The surface this antibody Fv covers on its target, a PTS system IIA component, is built around a loop bearing a methionine and a phenylalanine, and the short helix that follows it. A tyrosine on a nearby strand extends the hydrophobic patch, asparagines on the helix offer hydrogen bonds, and two other helices each contribute an arginine.

Here is the target: MIGIVIVAHGGLAKEYLLAVEHVVGKQDGMRAISIAADCDRPAKQAEICAAADAVDTGGGVVIVTDMFGGSPSNLALNASAREDRRIVYGANLPMLIKLAKSRNAPVQDAVRLSLEAGRKYINSFDGKV

And here is the starting Fv: VH: QVQLVQSGAEVKKPGASVKVSCKAFGYTFTDYLIHWVRQAPGQGLEWVGWILPLSGLTNYAQKFQGRVTMTRDTSISTAYMELSRLRSDDTAVYYCARQGPDFELAQSLAYWGQGTMVTVSS VL: DIQMTQSPSSVSASVGDRVTIACRASQSIYSVLNWYQQRPGKAPQLLIYAASSLQSGVPSRFSGSGSGTDFTLTINSLQPEDFATYYCQQFLNFRATFGGGTKLEIK

Predicted structure:
């Protein structure tokens, strides 16, 4: 099964994990890591690596960050630097639910499906009826 | 104010190696990717790779895999690019550049060094 | 790997002209497309990021547009300092590639 690590600012990663589990049930091998503005960056990078290793069962690991660039994605890069690991930047609940439901697929397929779901379910309508 | 200051021009013979330095000022060196980009005389820009200074993790363009090594010394806020087994077609200006600070800017090369001319003469 | 194709490779224009420069990606890069200006003998400078956002200090005569695979840089009312080489560049998957460049010369 694919392991999942969510890395996000403040409480976002934990709340994403709770919301995913509300929809799909408890997810063994899915973890949340908080990034504070004043965090010890070497220690946080090590924490992310350790979490990725702890959820790795041989099926790959997907590390999800809330946005590209700056500290969250840069701190996660080292943990994703293996052939069976991926980093995804930008998250929403449809993307994370699809990822959680795709954990038995090859990692590249799970990422593709998750990105499709995340983009598909962001839309708008005019206020007219 | 973000500034990248590179080492001086180099003249090398084919088969040698060159190591270019890029010293960073005005920001926390370990927070941002440092890219290396080269430009042969009269030619376009060519991406060589990046280094993450916090861990030393690198990503190289396929063309340079096996010949380029990027390192850093965080105690002096300096990144390095070493290119080995030099050929005459490695003659170029070599730039370091830092990724931008936020969201969409972080996917750009927002701050550039002045460039280092490397000449490989046969 | 994502290939970036720029056209034209060079263009001659006069001060006051409107110029457009095209950039095409070999696959969708959404809006993860940057434009750089390089004056002779100088380092490149970031001009536009995220396809259409102007970098701080860039004059409003510059604009970028496009998404997916097709992108355009437009310069309205060319000024003498705009005669330079322009590059597009993508950095979608932590691996950058540049277009071949477009040299803008005075006519």
């Amino acid at each position: 099964m694919i392991g999942i690590v969510i890395v996000a600012h403040g409480g976002l990663a934990k709340e994403y994990l709770l919301a995913v589990e509300h929809v799909v049930g408890k997810q063994d091998g899915m973890r949340a890591i908080s990034i504070a503005a004043d965090c010890d960056r070497p220690a946080k990078q090590a924490e992310i690596c350790a979490a990725a290793d702890a959820v790795d069962t041989g099926g790959g690991v997907v590390i999800v960050t809330d946005m590209f660039g700056g500290s969250p994605s840069n701190l996660a890069l080292n943990a994703s630097a293996r052939e069976d690991r991926r980093i995804v930047y930008g998250a929403n609940l449809p993307m994370l639910i699809k990822l959680a439901k795709s954990r038995n697929a090859p990692v590249q397929d799970a990422v593709r499906l998750s990105l499709e779901a995340g983009r598909k379910y962001i839309n708008s309508f005019d206020g007219k009826v | 104010q973000v500034q990248l200051v590179q080492s001086g021009a180099e003249v090398k013979k084919p088969g040698a190696s060159v190591k270019v330095s890029c010293k960073a000022f005005g920001y926390t060196f370990t927070d941002y990717l440092i890219h290396w980009v080269r430009q042969a005389p009269g030619q376009g820009l060519e991406w060589v790779g990046w280094i993450l200074p916090l861990s030393g993790l690198t990503n190289y363009a396929q063309k340079f895999q096996g010949r380029v090594t990027m390192t850093r010394d965080t105690s002096i806020s300096t990144a390095y690019m070493e290119l080995s087994r030099l050929r005459s077609d490695d003659t170029a200006v070599y730039y370091c550049a830092r990724q931008g600070p936020d969201f969409e800017l972080a996917q750009s090369l927002a701050y550039w060094g002045q460039g280092t001319m490397v000449t490989v003469s046969s | 790997d994502i290939q970036m194709t720029q056209s034209p490779s060079s263009v001659s224009a006069s001060v006051g002209d409107r110029v457009t420069i095209a950039c095409r990606a070999s696959q969708s890069i959404y809006s993860v497309l940057n434009w750089y200006q390089q004056r002779p003998g100088k380092a490149p400078q970031l001009l536009i990021y995220a396809a259409s956002s102007l970098q701080s200090g860039v004059p409003s005569r510059f604009s970028g547009s496009g998404s997916g695979t097709d992108f355009t840089l437009t310069i309205n009312s060319l000024q003498p300092e705009d005669f330079a080489t322009y590059y597009c560049q993508q950095f979608l998957n932590f691996r950058a590639t540049f277009g071949g460049g477009t040299k803008l010369e005075i006519k």

Every structure and every binding verdict here is computed rather than measured. Antibody residues are marked VH or VL and numbered sequentially along each chain, and residues without a prefix belong to the target. Each mutant is made from, and compared with, the best design so far, called the reference.

What's the binding verdict on VH S55R, which replaces a small CDR-H2 serine resting against the target's N78? Unfavorable: predicted binding is far weaker. The mutant has no reliable modelled position on the target, so there are no new contacts to read. A long, charged arginine may simply need more room than this spot offers.

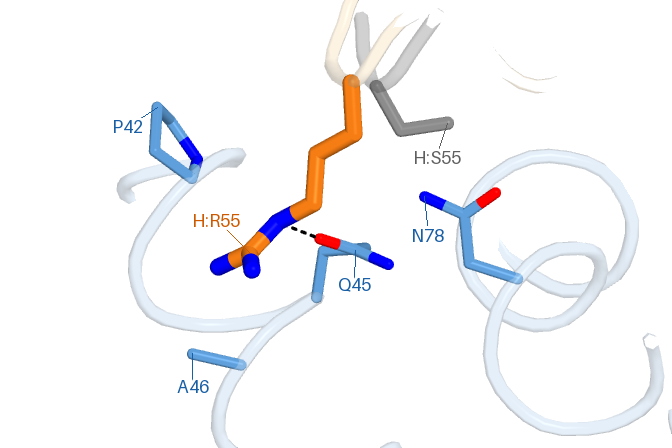
VH S55R near target Q45 and N78, with the old side chain in gray, the new one in orange and target residues in blue. Each close-up shows one of several predicted models, with close polar atoms joined by dashes; the text goes by what most predictions agree on, which may be fewer bonds.

VH F103, in CDR-H3, lies against M67 in the target's loop. What does VH F103K do to affinity? It lowers predicted affinity sharply, and the arrangement of the complex becomes uncertain. A flexible, charged lysine is probably a poor substitute for an aromatic ring beside a greasy methionine.

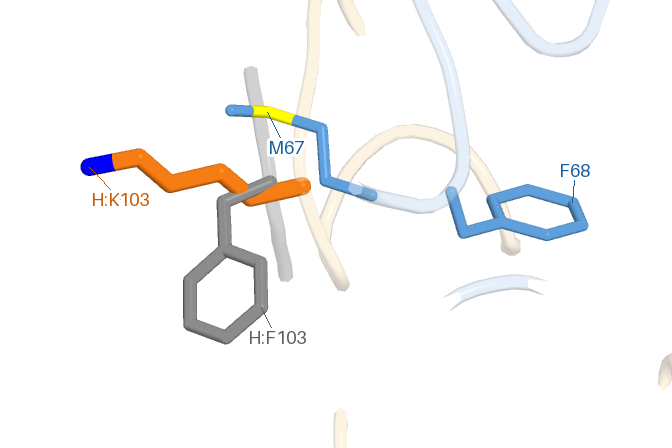
VH F103K beside target M67 and F68.

VL F94, in CDR-L3, sits among the target's F68, L77, I87 and Y89. Does VL F94Y raise binding? It does, by a large predicted margin, and this mutant becomes the reference. The ring still touches F68 and L77, though no longer I87 or Y89, and the tyrosine adds hydrogen bonds to S73 and N74. Elsewhere, VH D102 comes into contact with M67. The likely explanation is that this position lies where hydrophobic surface meets polar surface, and tyrosine can serve both.

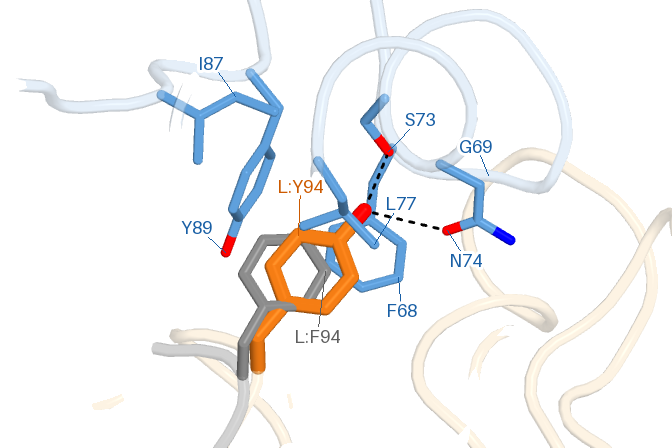
VL F94Y among target F68, S73, N74, L77, I87 and Y89.

In the new reference, VH F103 only grazes M67 and F68. Is binding lost with VH F103V? Yes, predicted binding declines steeply. The valine does settle against M67, and VL Y94 reaches Y89, but VH D102 leaves M67 and VH Q107 loses its hydrogen bond to Y89. Since both lysine and a small hydrophobic residue fare badly, the phenylalanine ring may matter for shaping CDR-H3 more than its light contacts suggest.

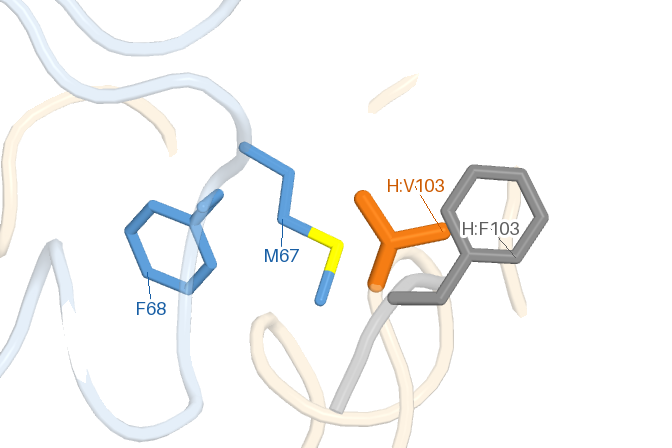
VH F103V beside target M67 and F68.

VH L54, in CDR-H2, nestles against R41, P42 and Q45 on one target helix. What's the verdict on VH L54Y? Unfavorable: binding is expected to be much weaker. No dependable bound structure emerges, so the cause is a guess, but a long, rigid ring may not fit where the compact leucine does.

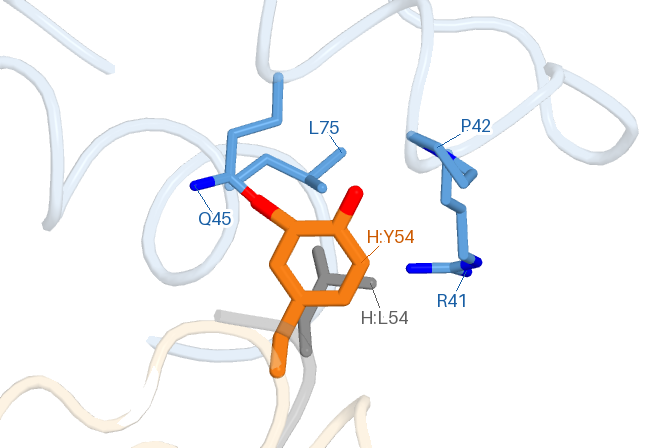
VH L54Y near target R41, P42, Q45 and L75.

The CDR-H2 serine VH S55 now makes a hydrogen bond to N78. What does VH S55L do to affinity? It lowers computed affinity greatly, and the Fv cannot be placed on the target with confidence. Leucine adds bulk and has no hydroxyl to offer. With a charged and a hydrophobic replacement both failing, the position appears to need something small and polar.

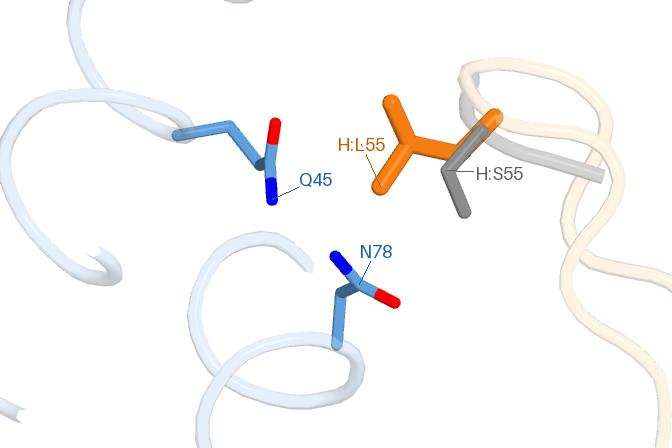
VH S55L near target Q45 and N78.

VL F91, in CDR-L3, meets the ring of the target's F68. Does enlarging it with VL F91W raise binding? It doesn't; it lowers predicted binding. Tryptophan keeps the F68 contact, but VL Y94 loses its own, while VH L57 parts from N78 and VH D102 from M67. New packing of VH S55 against N78 and VH A106 against G69 does not make up the difference. The larger ring may crowd its neighbours around F68.

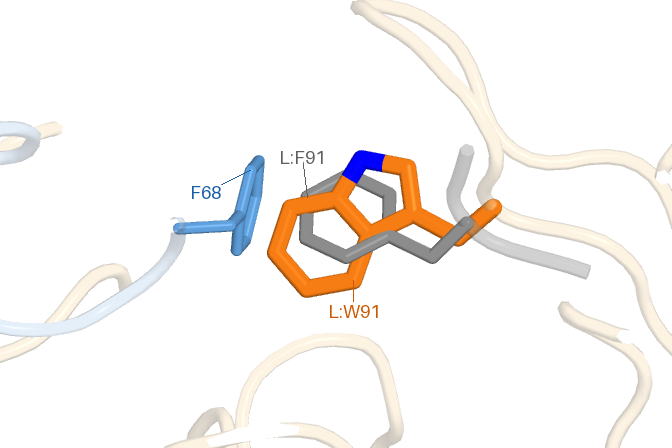
VL F91W beside target F68.

VL Y30, in CDR-L1, both leans on R119 and hydrogen-bonds to it. Is binding lost with VL Y30F? No, it's preserved, with about the same predicted strength. The hydrogen bond goes with the hydroxyl, but the ring stays against the arginine, which suggests that packing is the useful part of this contact. With no clear gain, the reference keeps its tyrosine.

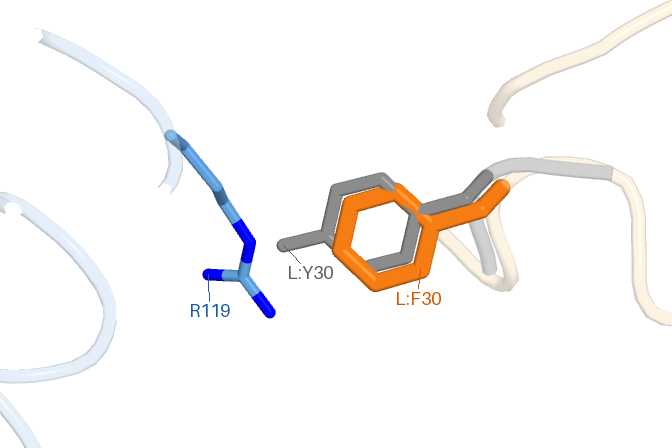
VL Y30F beside target R119.

What's the verdict on VH Q99V, which removes a CDR-H3 glutamine that hydrogen-bonds to N74? Unfavorable: modelled binding is far weaker. Valine finds no lasting contact with the target, and the effect spreads, as VH D31 stops packing against R41 and VH L54 comes away from P42 and Q45. The glutamine's reach and polar tip probably help seat VH as a whole, and valine has neither.

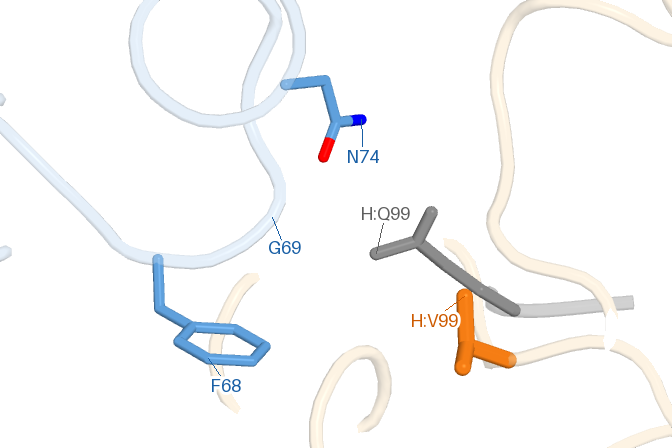
VH Q99V near target F68, G69 and N74.

VH D31, in CDR-H1, lies against R41 and forms a salt bridge with it, while its backbone hydrogen-bonds to N74. What does VH D31L do to affinity? It lowers it a great deal in the prediction. Leucine keeps the packing and the backbone bond but cannot pair with the arginine's charge, the most likely cause of the drop. Other contacts shift too: VH L54 leaves R41 and VH Q107 loses its bond to Y89, while VH F103 moves onto M67.

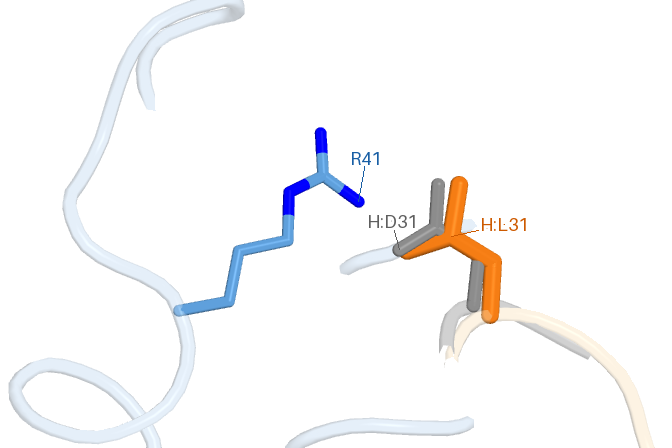
VH D31L beside target R41.

Back in CDR-L1, VL Y30 holds R119 with its ring and a hydrogen bond. Does the opposite charge brought by VL Y30D raise binding? It doesn't; predicted binding falls a long way. A salt bridge to R119 does form, but the packing against it disappears. So do the hydrogen bonds from the VL L92 backbone to Y89 and from VL Y94 to N74, and the contact of VH D102 with M67. Given that phenylalanine is tolerated, this arginine seems better served by a broad ring than by a short acid.

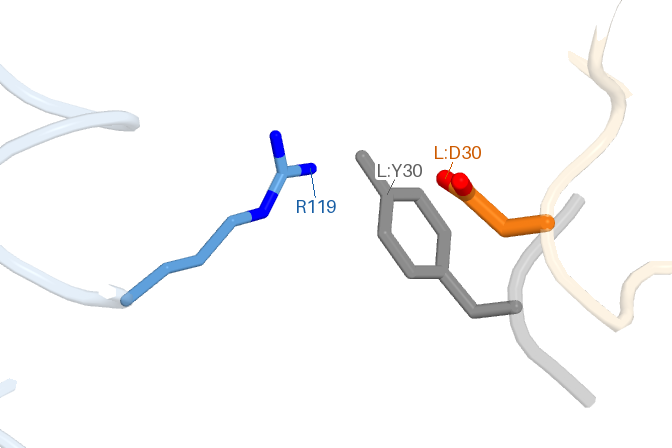
VL Y30D beside target R119.

VH A106, in CDR-H3, is tucked against F68. Is binding lost with VH A106S? Yes, computed binding declines heavily. Serine touches both F68 and G69, yet VH D102 loses M67 and VH Q107 loses its bond to Y89. Placing a hydroxyl against a hydrophobic ring may carry a desolvation cost, though the contacts alone don't explain so large a drop.

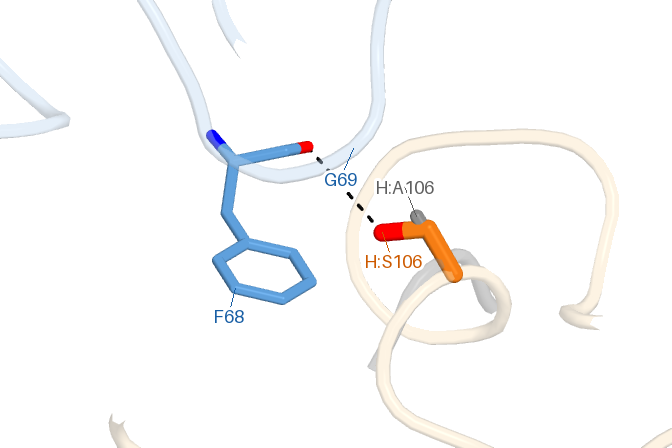
VH A106S beside target F68 and G69.

VL N93, in CDR-L3, only brushes Y89. What's the verdict on VL N93G? Unfavorable: weaker predicted binding. The glycine backbone takes over the hydrogen bond to Y89 from VL L92. VL Y94 gains contact with Y89 and VH A106 with G69, but VH Q107 loses its bond to Y89 and VH D102 slips off M67. Glycine's flexibility may loosen a loop that presents several contact residues.

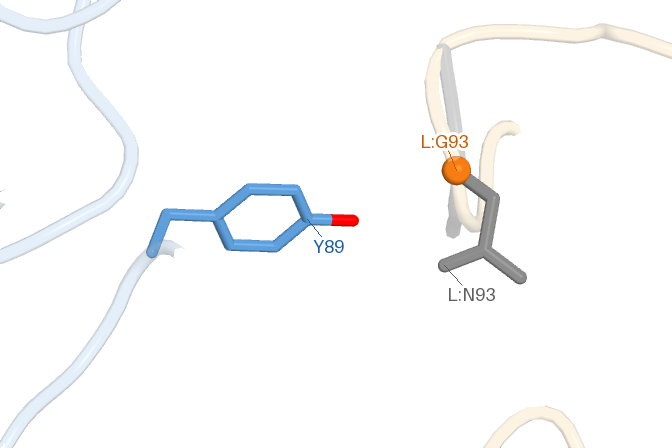
VL N93G beside target Y89.

VH L33, in CDR-H1, makes only glancing contact with N74 and L77. What does VH L33H do to affinity? It lowers expected affinity severely, leaving no trustworthy model of the complex. Such slight contacts don't account for that. Perhaps the leucine supports the surrounding loops in a way that a polar, flat histidine cannot.

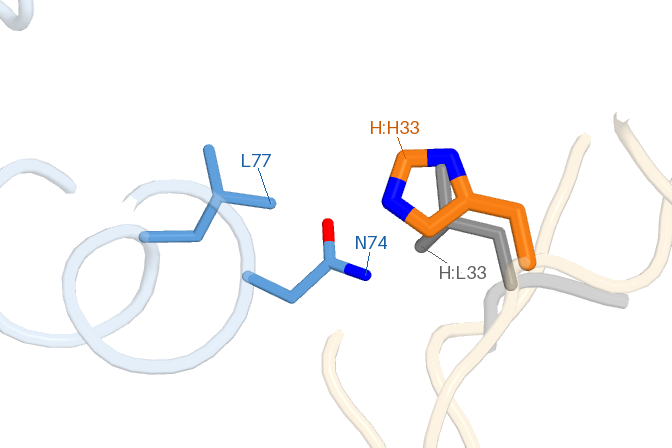
VH L33H near target N74 and L77.

Does VL F91Y, which adds a hydroxyl to the CDR-L3 ring lying against F68, raise binding? It doesn't; it lowers modelled binding. Tyrosine still meets F68, and the only contact lost is between VH L52 and N74, so the structure offers little explanation. Taken with the tryptophan result, it suggests a site that suits a plain phenyl ring, without added size or polarity.

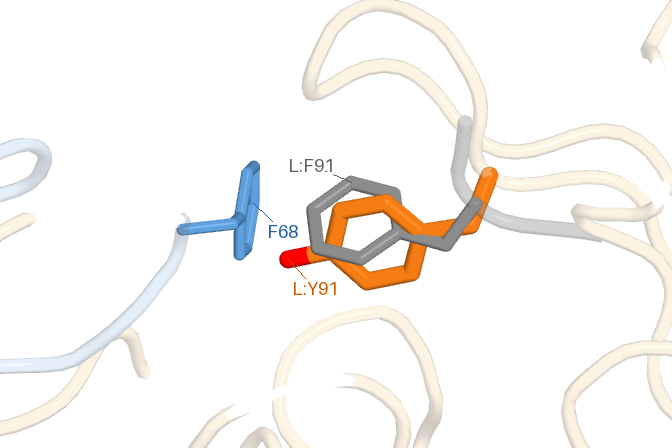
VL F91Y beside target F68.

VH Q107, in CDR-H3, rests on F68 and hydrogen-bonds to Y89. Is binding lost with VH Q107F? No, it's predicted to be gained, and this mutant becomes the reference. Phenylalanine gives up the hydrogen bond but packs against both F68 and Y89. VH D102 also picks up G69, while VH L52 loses N74. Next to two aromatic target residues, another ring is probably worth more than the polar bond it replaces.

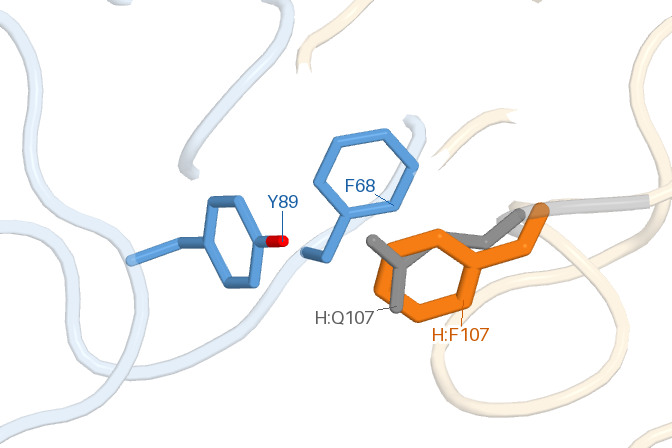
VH Q107F beside target F68 and Y89.

The best design overall carries VL F94Y and VH Q107F, and it is predicted to bind far better than the starting Fv, with a confidently modelled interface.

Here is its sequence: VH: QVQLVQSGAEVKKPGASVKVSCKAFGYTFTDYLIHWVRQAPGQGLEWVGWILPLSGLTNYAQKFQGRVTMTRDTSISTAYMELSRLRSDDTAVYYCARQGPDFELAFSLAYWGQGTMVTVSS VL: DIQMTQSPSSVSASVGDRVTIACRASQSIYSVLNWYQQRPGKAPQLLIYAASSLQSGVPSRFSGSGSGTDFTLTINSLQPEDFATYYCQQFLNYRATFGGGTKLEIK

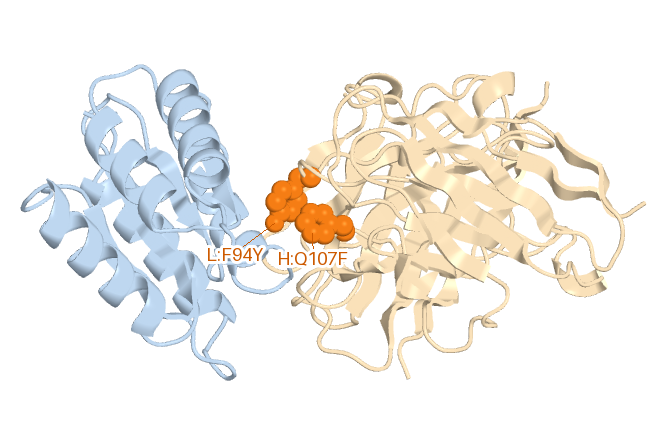
The whole final complex, with the target in pale blue, the Fv in pale orange and the side chains changed by VL F94Y and VH Q107F as orange spheres.

So what does this target want from a binder? Around M67, F68 and Y89, the predictions favor hydrophobic, mostly aromatic side chains: phenylalanine at VH 103, VH 107 and VL 91, with a small nonpolar alanine at VH 106. Where that patch meets the helix, they favor tyrosine at VL 94, which packs on F68 and L77 while hydrogen-bonding to S73 and N74. The helix's asparagines are best matched by polar residues of suitable length, glutamine at VH 99 for N74 and serine at VH 55 for N78. The two arginines differ, with R41 favoring an aspartate at VH 31 and R119 an aromatic ring at VL 30.

The predictions argue against added bulk at VH 54, VH 55 and VL 91, against added polarity at VH 106, and against nonpolar replacements at VH 31 and VH 99. They also favor keeping VH L33 and VL N93, which make little contact with the target but may hold the binding loops in shape.